Q: An arginine sits in a loop of this target, the bacterial DNA repair enzyme 8-oxoguanine DNA glycosylase/AP lyase. How does the 88-residue minibinder meet it?

Target sequence: MNNPLHCVKRQDIHLTLETIRVVHAERRVQIKRRLDEFSAIWKSGSNDLLWEEMVYCFFTGGCSAKMGLKAVAASRHLLQNGSREELTQSLLGVHRYPNARSGYVVASREILREQCDFDIRKALAANNDFHGRRDWLVKEIKGLGYKEASHFLRNIGFRGYAILDKHVLRCMAELRLIEDPKPPSTRLRYLNTEALLKQFAISYDLDFDELDLVLWSIKTGEILK

Starting binder: SDELDAVLAGLPREEAIDLIMERAIGLLRESMDDPEAEAVLRRNLARVERLGRQPGNTPQDRAMIEEAKEELKALIREVRERQAARAA

Here is the predicted structure of the unmutated complex.
């Protein structure tokens, strides 16, 4: 005998706090190692490495992390001085949007040279404001929306930025933190959704940046950057 | 082909766009100099344009459709330029 509430429950809710705690414990070593890698980039990474991490985020915008990794590997030798045409060629068959993403690389490289003499570390360090730092990236760097800027900041060692991609948003909907896993369409909606996930982490004594990796891995099976 | 169009009709918008772009880009990697390369790209551009005319596109769907359209148009220009240079 099937209870209608039981059917709705199975369709609407597949993620529980217990599942999060089990996956977190199971992948604790991988999660800690990945976060340490991010922290090490901020501690001692070169501006070239910070740039490469930013480009990785251009390549994952609207695309998979695996596609982004392959795309960085294919284009790495061109990121500093490659023409748009050379970059596009390197991404053919590797990335779904080789021309558009090459445009982000060239445009952003020029902006960083003009505005901070390519000293990305200094530019980010000078902005101690959590919101201002991300807002600057979104405003000035073509190819970085709020999700991509948050992703970049996390990958280079900043803490507390939510990466509200489709996987994390689906987890939030299954946890009943949001009604619909739609990407936030405005700055205010991004901040409000981020706050909901932070409140969930606080309420259950979960490290926020570890939680991001756990949720993503529940949907993908992997711990990636 | 009619088979691809049938598969696309059954997919969520994001997955349909991804499949269209993967097929267009994959063929281009192997055969940018193929005399059919531009025609393949234009067929896939038409597919993306049809998705854009369908009801029910979210703002995110519309943004993805516009990005796909602009990418395919740019690749068409590159193929035409490359093939014109080879004919010279």

A: Both the complexes and the binding outcomes come from computation, not measurement. That arginine is target R96. From the binder's helix 2, D18 forms a salt bridge with it, while M21 and I25 rest against it. From helix 4, binder E67 pairs with target R101, and binder E71 hydrogen-bonds to the backbone of target N99 and A100.

Q: What do the binder edits E22D and A85R do?

A: They bring a large predicted gain, and this variant becomes the baseline. E22 only grazes target R96, whereas the shorter D22 lies against it and forms a salt bridge, probably the source of the gain, though the edits are not separated. Binder position 85 has no stable contact before or after, and binder E14 loses a salt bridge to target K166.

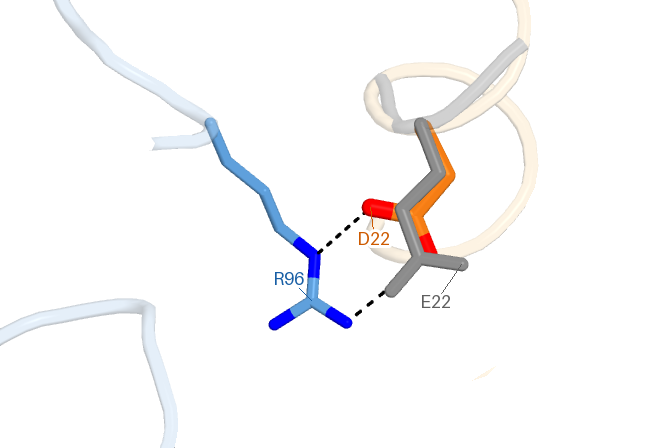
E22D beside target R96, with the old side chain gray, the new one orange and target residues blue. Throughout, dashed lines are the polar contacts of just the one model drawn; the description keeps to bonds found in a majority of the models.

Q: What about E14M with E67R?

A: The pair is predicted to weaken binding greatly, so the baseline stands. E67 lies against target Y97 and pairs with R101; R67 loses that bridge and hardly reaches Y97. Placing one positive charge near another is a likely cause. M14 gives up only a faint contact with target K166.

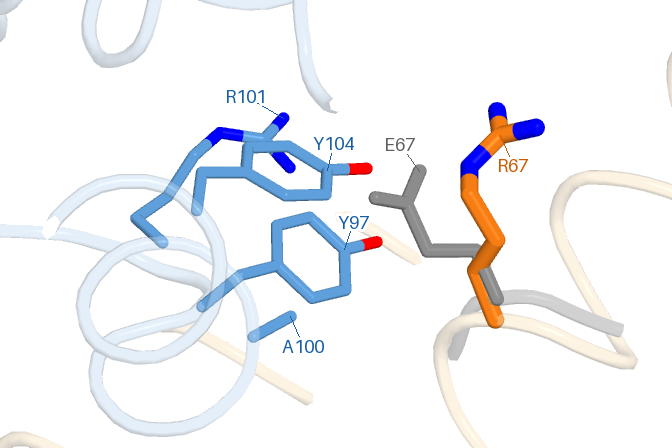
E67R with target Y97, A100, R101 and Y104.

Q: And I25V with G26V?

A: This variant is far superior by the score and becomes the baseline. In helix 2, I25 touches target L92, R96 and P98, while the smaller V25 settles against G93, V94 and R96. Binder D22 keeps its bridge but packs less closely. Position 26 has no stable target contact, though replacing glycine may steady the helix. Either edit could be responsible.

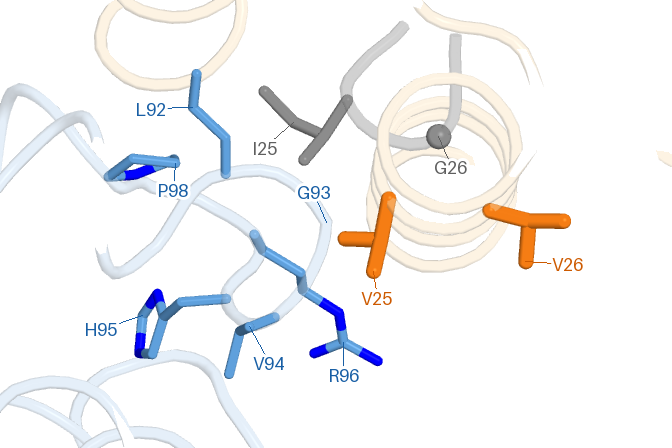
I25V and G26V with target L92 through R96 and P98.

Q: How does E67P with E70D fare?

A: It is a large predicted loss and is dropped. P67 cannot pair with target R101 and only brushes Y97, and proline may also distort helix 4. Binder position 70 has no lasting target contact either way. A new hydrogen bond from binder R29 to the backbone of target L92 apparently cannot compensate.

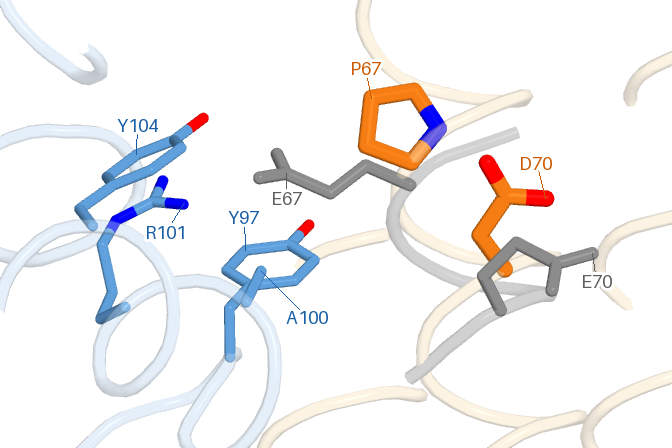
E67P and E70D with target Y97, A100, R101 and Y104.

Q: What happens with D18S and E71K?

A: The variant is much less likely to bind, by the model, and is discarded. No reliable placement emerges, so only the old contacts offer clues. Serine cannot replace D18's salt bridge to target R96, and lysine cannot accept hydrogen bonds from the target backbone at N99 and A100, as E71 presumably does.

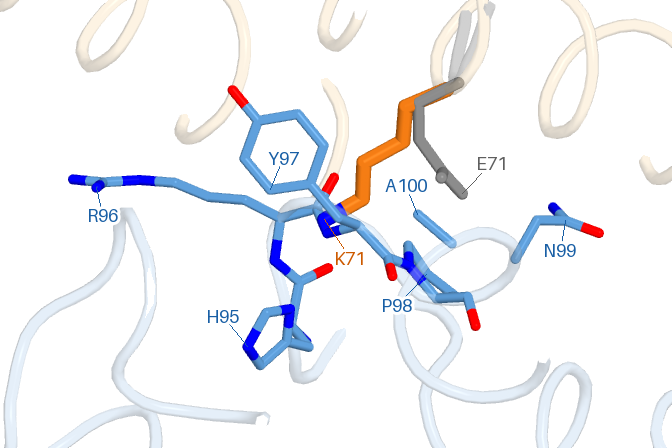
E71K laid onto the baseline's pose, with target H95 through A100.

Q: What about A74E with E78R?

A: Predicted binding is about unchanged, and the baseline stays. E74 touches target N99, as the alanine does. Further along helix 4, E78's hydrogen bond to target Q89 gives way to R78 pairing with target E85 and leaning on T88, which may be an even trade.

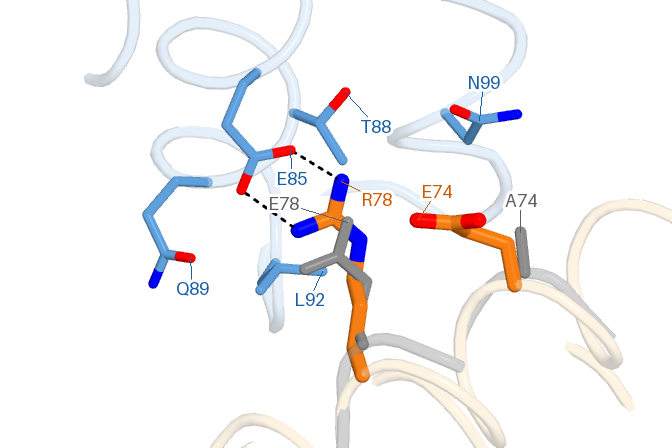
E78R and A74E with target E85, T88, Q89, L92 and N99.

Q: And D22T with A68G?

A: These edits are expected to reduce affinity sharply and are not kept. The binder's position becomes uncertain. Threonine lacks the charge D22 offers target R96. A68 only skims target Y97, but glycine there could loosen helix 4, so both edits are suspects.

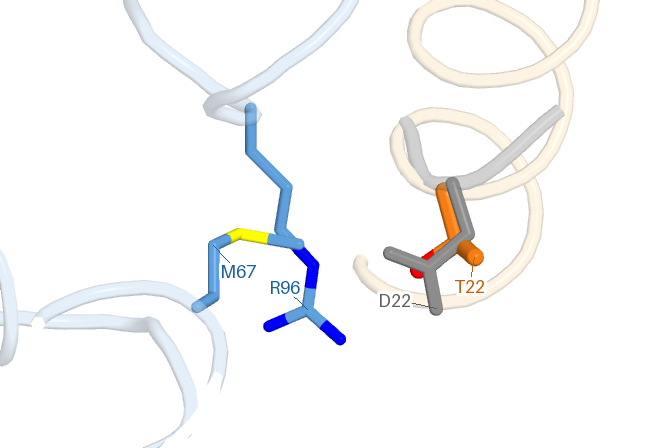
D22T laid onto the baseline's pose, with target M67 and R96.

Q: What comes of D22R with E67F?

A: The variant is far inferior by the score and is set aside. The model finds no convincing arrangement. Both edits remove an acid paired with a target arginine: R22 would bring a like charge to R96, and F67, though it might pack against Y97, cannot form a salt bridge with R101.

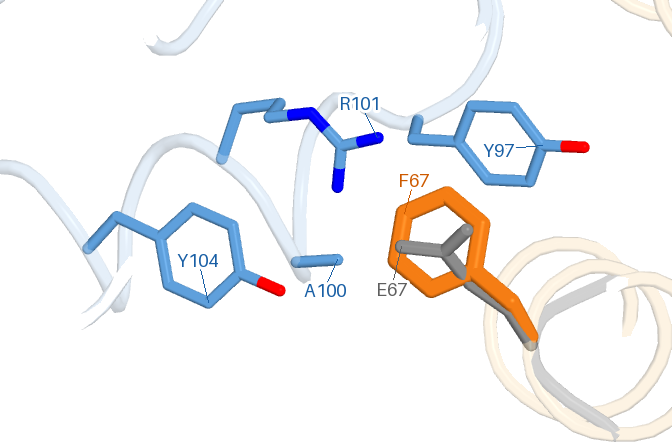
E67F laid onto the baseline's pose, with target Y97, A100, R101 and Y104.

Q: How about Q60N with E71K?

A: A large predicted loss results, with no dependable pose, and the baseline holds. Q60 touches target P183, while E71 lies along target Y97, P98 and N99 and makes its backbone hydrogen bonds. E71K now appears in two variants with heavy losses, which points toward it without isolating it.

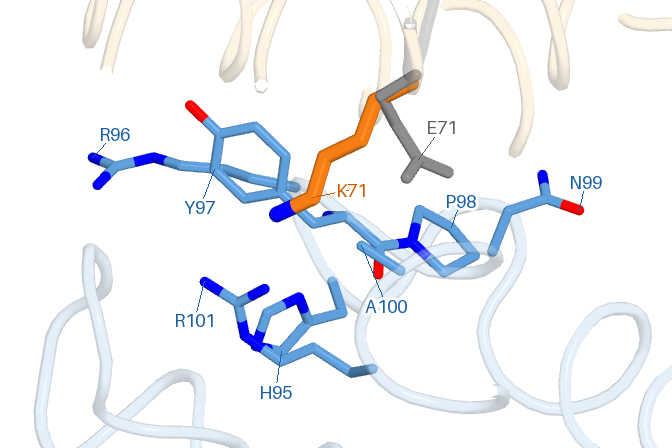
E71K laid onto the baseline's pose, with target H95 through R101.

Q: What do D18E, M21L, R29W and E71R do together?

A: They are predicted to weaken binding severely, and none is kept. The complex is too uncertain to show new contacts. E18 keeps the charge facing target R96 but lengthens the reach, and L21 reshapes the side chain resting on R96 and Y97. W29 replaces an arginine bonded to the backbone of target G93, and R71 reverses E71's charge. The blame cannot be apportioned.

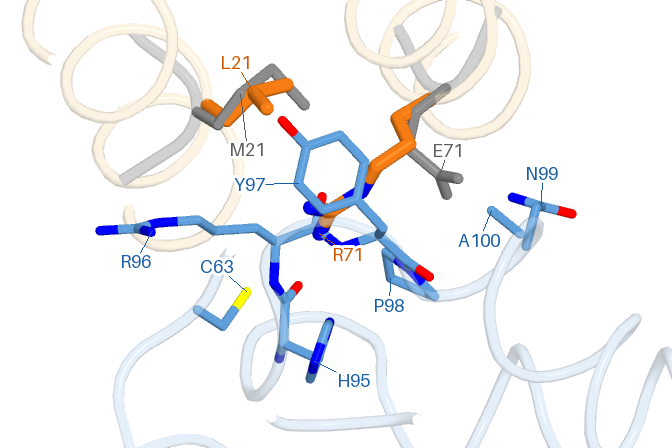
E71R and M21L laid onto the baseline's pose, with target C63 and H95 through A100.

Q: And E67A with R77E?

A: This variant is much less likely to bind, by the model, so the baseline remains. A67 loses the bridge to target R101 and most contact with Y97, while binder position 77 has no persistent target contact. Binder V25 gains a backbone hydrogen bond to target G93, seemingly not enough. Alanine is small, neutral and comfortable in a helix, which suggests that losing E67's contacts is itself costly.

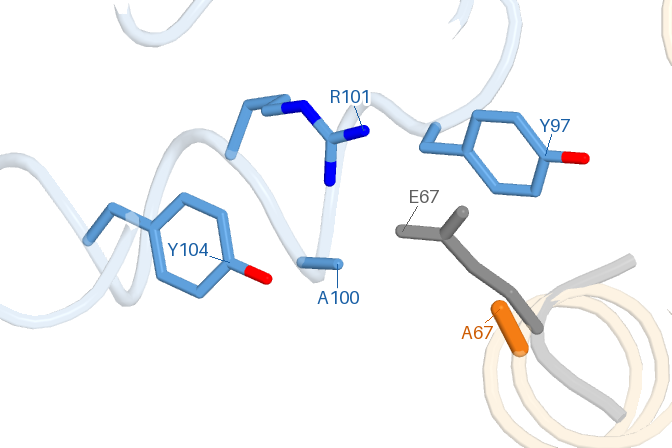
E67A with target Y97, A100, R101 and Y104.

Q: What about D22E with E78I?

A: The variant is roughly level by the score and is not adopted. E22 preserves the salt bridge to target R96, so either acid can reach it here. I78 exchanges the hydrogen bond to target Q89 for hydrophobic contact with L92, and binder Q60 leaves target P183.

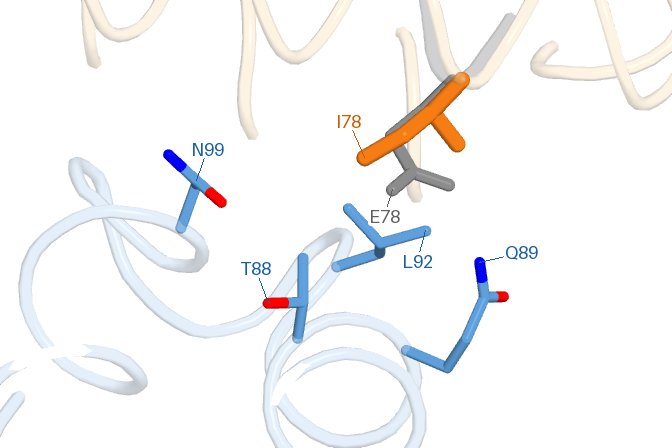
E78I with target T88, Q89, L92 and N99.

Q: And D22E with E78K?

A: That pair is expected to reduce affinity greatly and is dropped. E22 still pairs with target R96, and K78 hydrogen-bonds to target Q89, as E78 does. Only position 78 differs from the previous variant, implicating lysine, but the contacts do not explain why. Charge alone is a doubtful reason, since arginine is tolerated there alongside A74E.

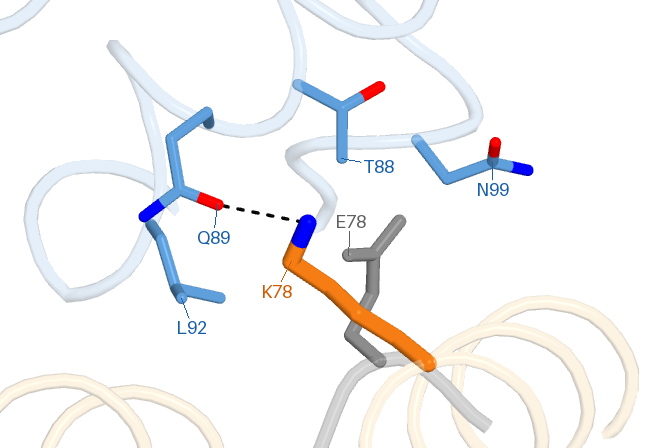
E78K with target T88, Q89, L92 and N99.

Q: How do M32P, D34S, Q60Y and E78I fare?

A: They are predicted to strengthen binding, and all four enter the baseline. I78 again trades target Q89 for L92, the leucine that the binder's loop releases when M32 becomes proline. Y60 loses the contact with target P183, and loop position 34 has no steady contact in either form. E78I brings no net gain alongside D22E, so it cannot simply take the credit; the contacts leave this improvement unexplained.

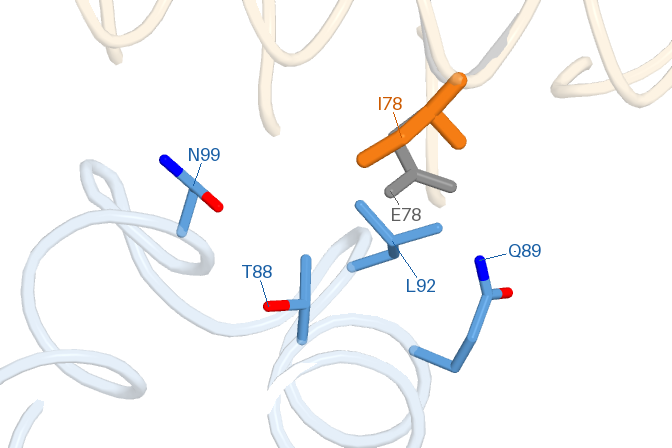
E78I with target T88, Q89, L92 and N99.

Q: What happens with E67M and E71R?

A: The result is a large predicted loss, and neither edit is kept. The binder adopts a different pose, with M67 against target L188, R189 and N192, and R71 against target N192, L196 and Q199. Removing both acids plausibly leaves helix 4 without its hold on the target's Y97 to R101 stretch.

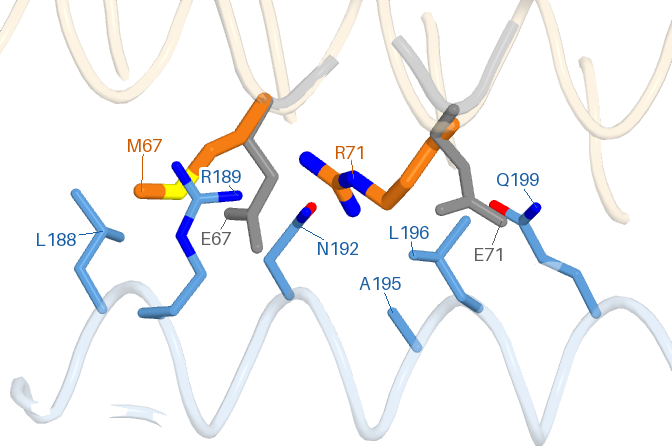
E71R and E67M, with the baseline binder laid onto the new pose, near target L188, R189, N192, A195, L196 and Q199.

Q: Which design is best overall?

A: The one carrying E22D, I25V, G26V, M32P, D34S, Q60Y, E78I and A85R. It is far superior to the start by the score, and its interface is modelled with confidence.

Final binder: SDELDAVLAGLPREEAIDLIMDRAVVLLRESPDSPEAEAVLRRNLARVERLGRQPGNTPYDRAMIEEAKEELKALIRIVRERQARRAA

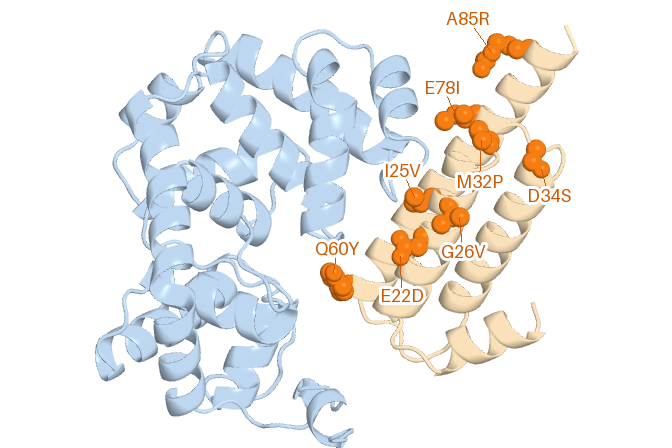
The whole final complex, with the target pale blue, the binder pale orange and side chains that differ from the start as orange spheres.

Q: What does this target want from a binder?

A: The predictions favor acids facing its arginines. On helix 2, that means D18 and an acid at 22, with aspartate in the best design, both paired with target R96. On helix 4, it means E67 for target R101 and E71 for the backbone of target N99 and A100.

Around these, the best design places M21 against target R96 and Y97, a compact V25 against the target loop, and R29 at the backbone of target G93. Binder positions 74 and 78 look more permissive, with alanine on target N99 and isoleucine on target L92, although lysine at 78 fares poorly.

Above all, the predictions argue against neutralizing or reversing the charge at binder positions 18, 22, 67 and 71. Those edits always come with others, but every variant containing one shows a large predicted loss.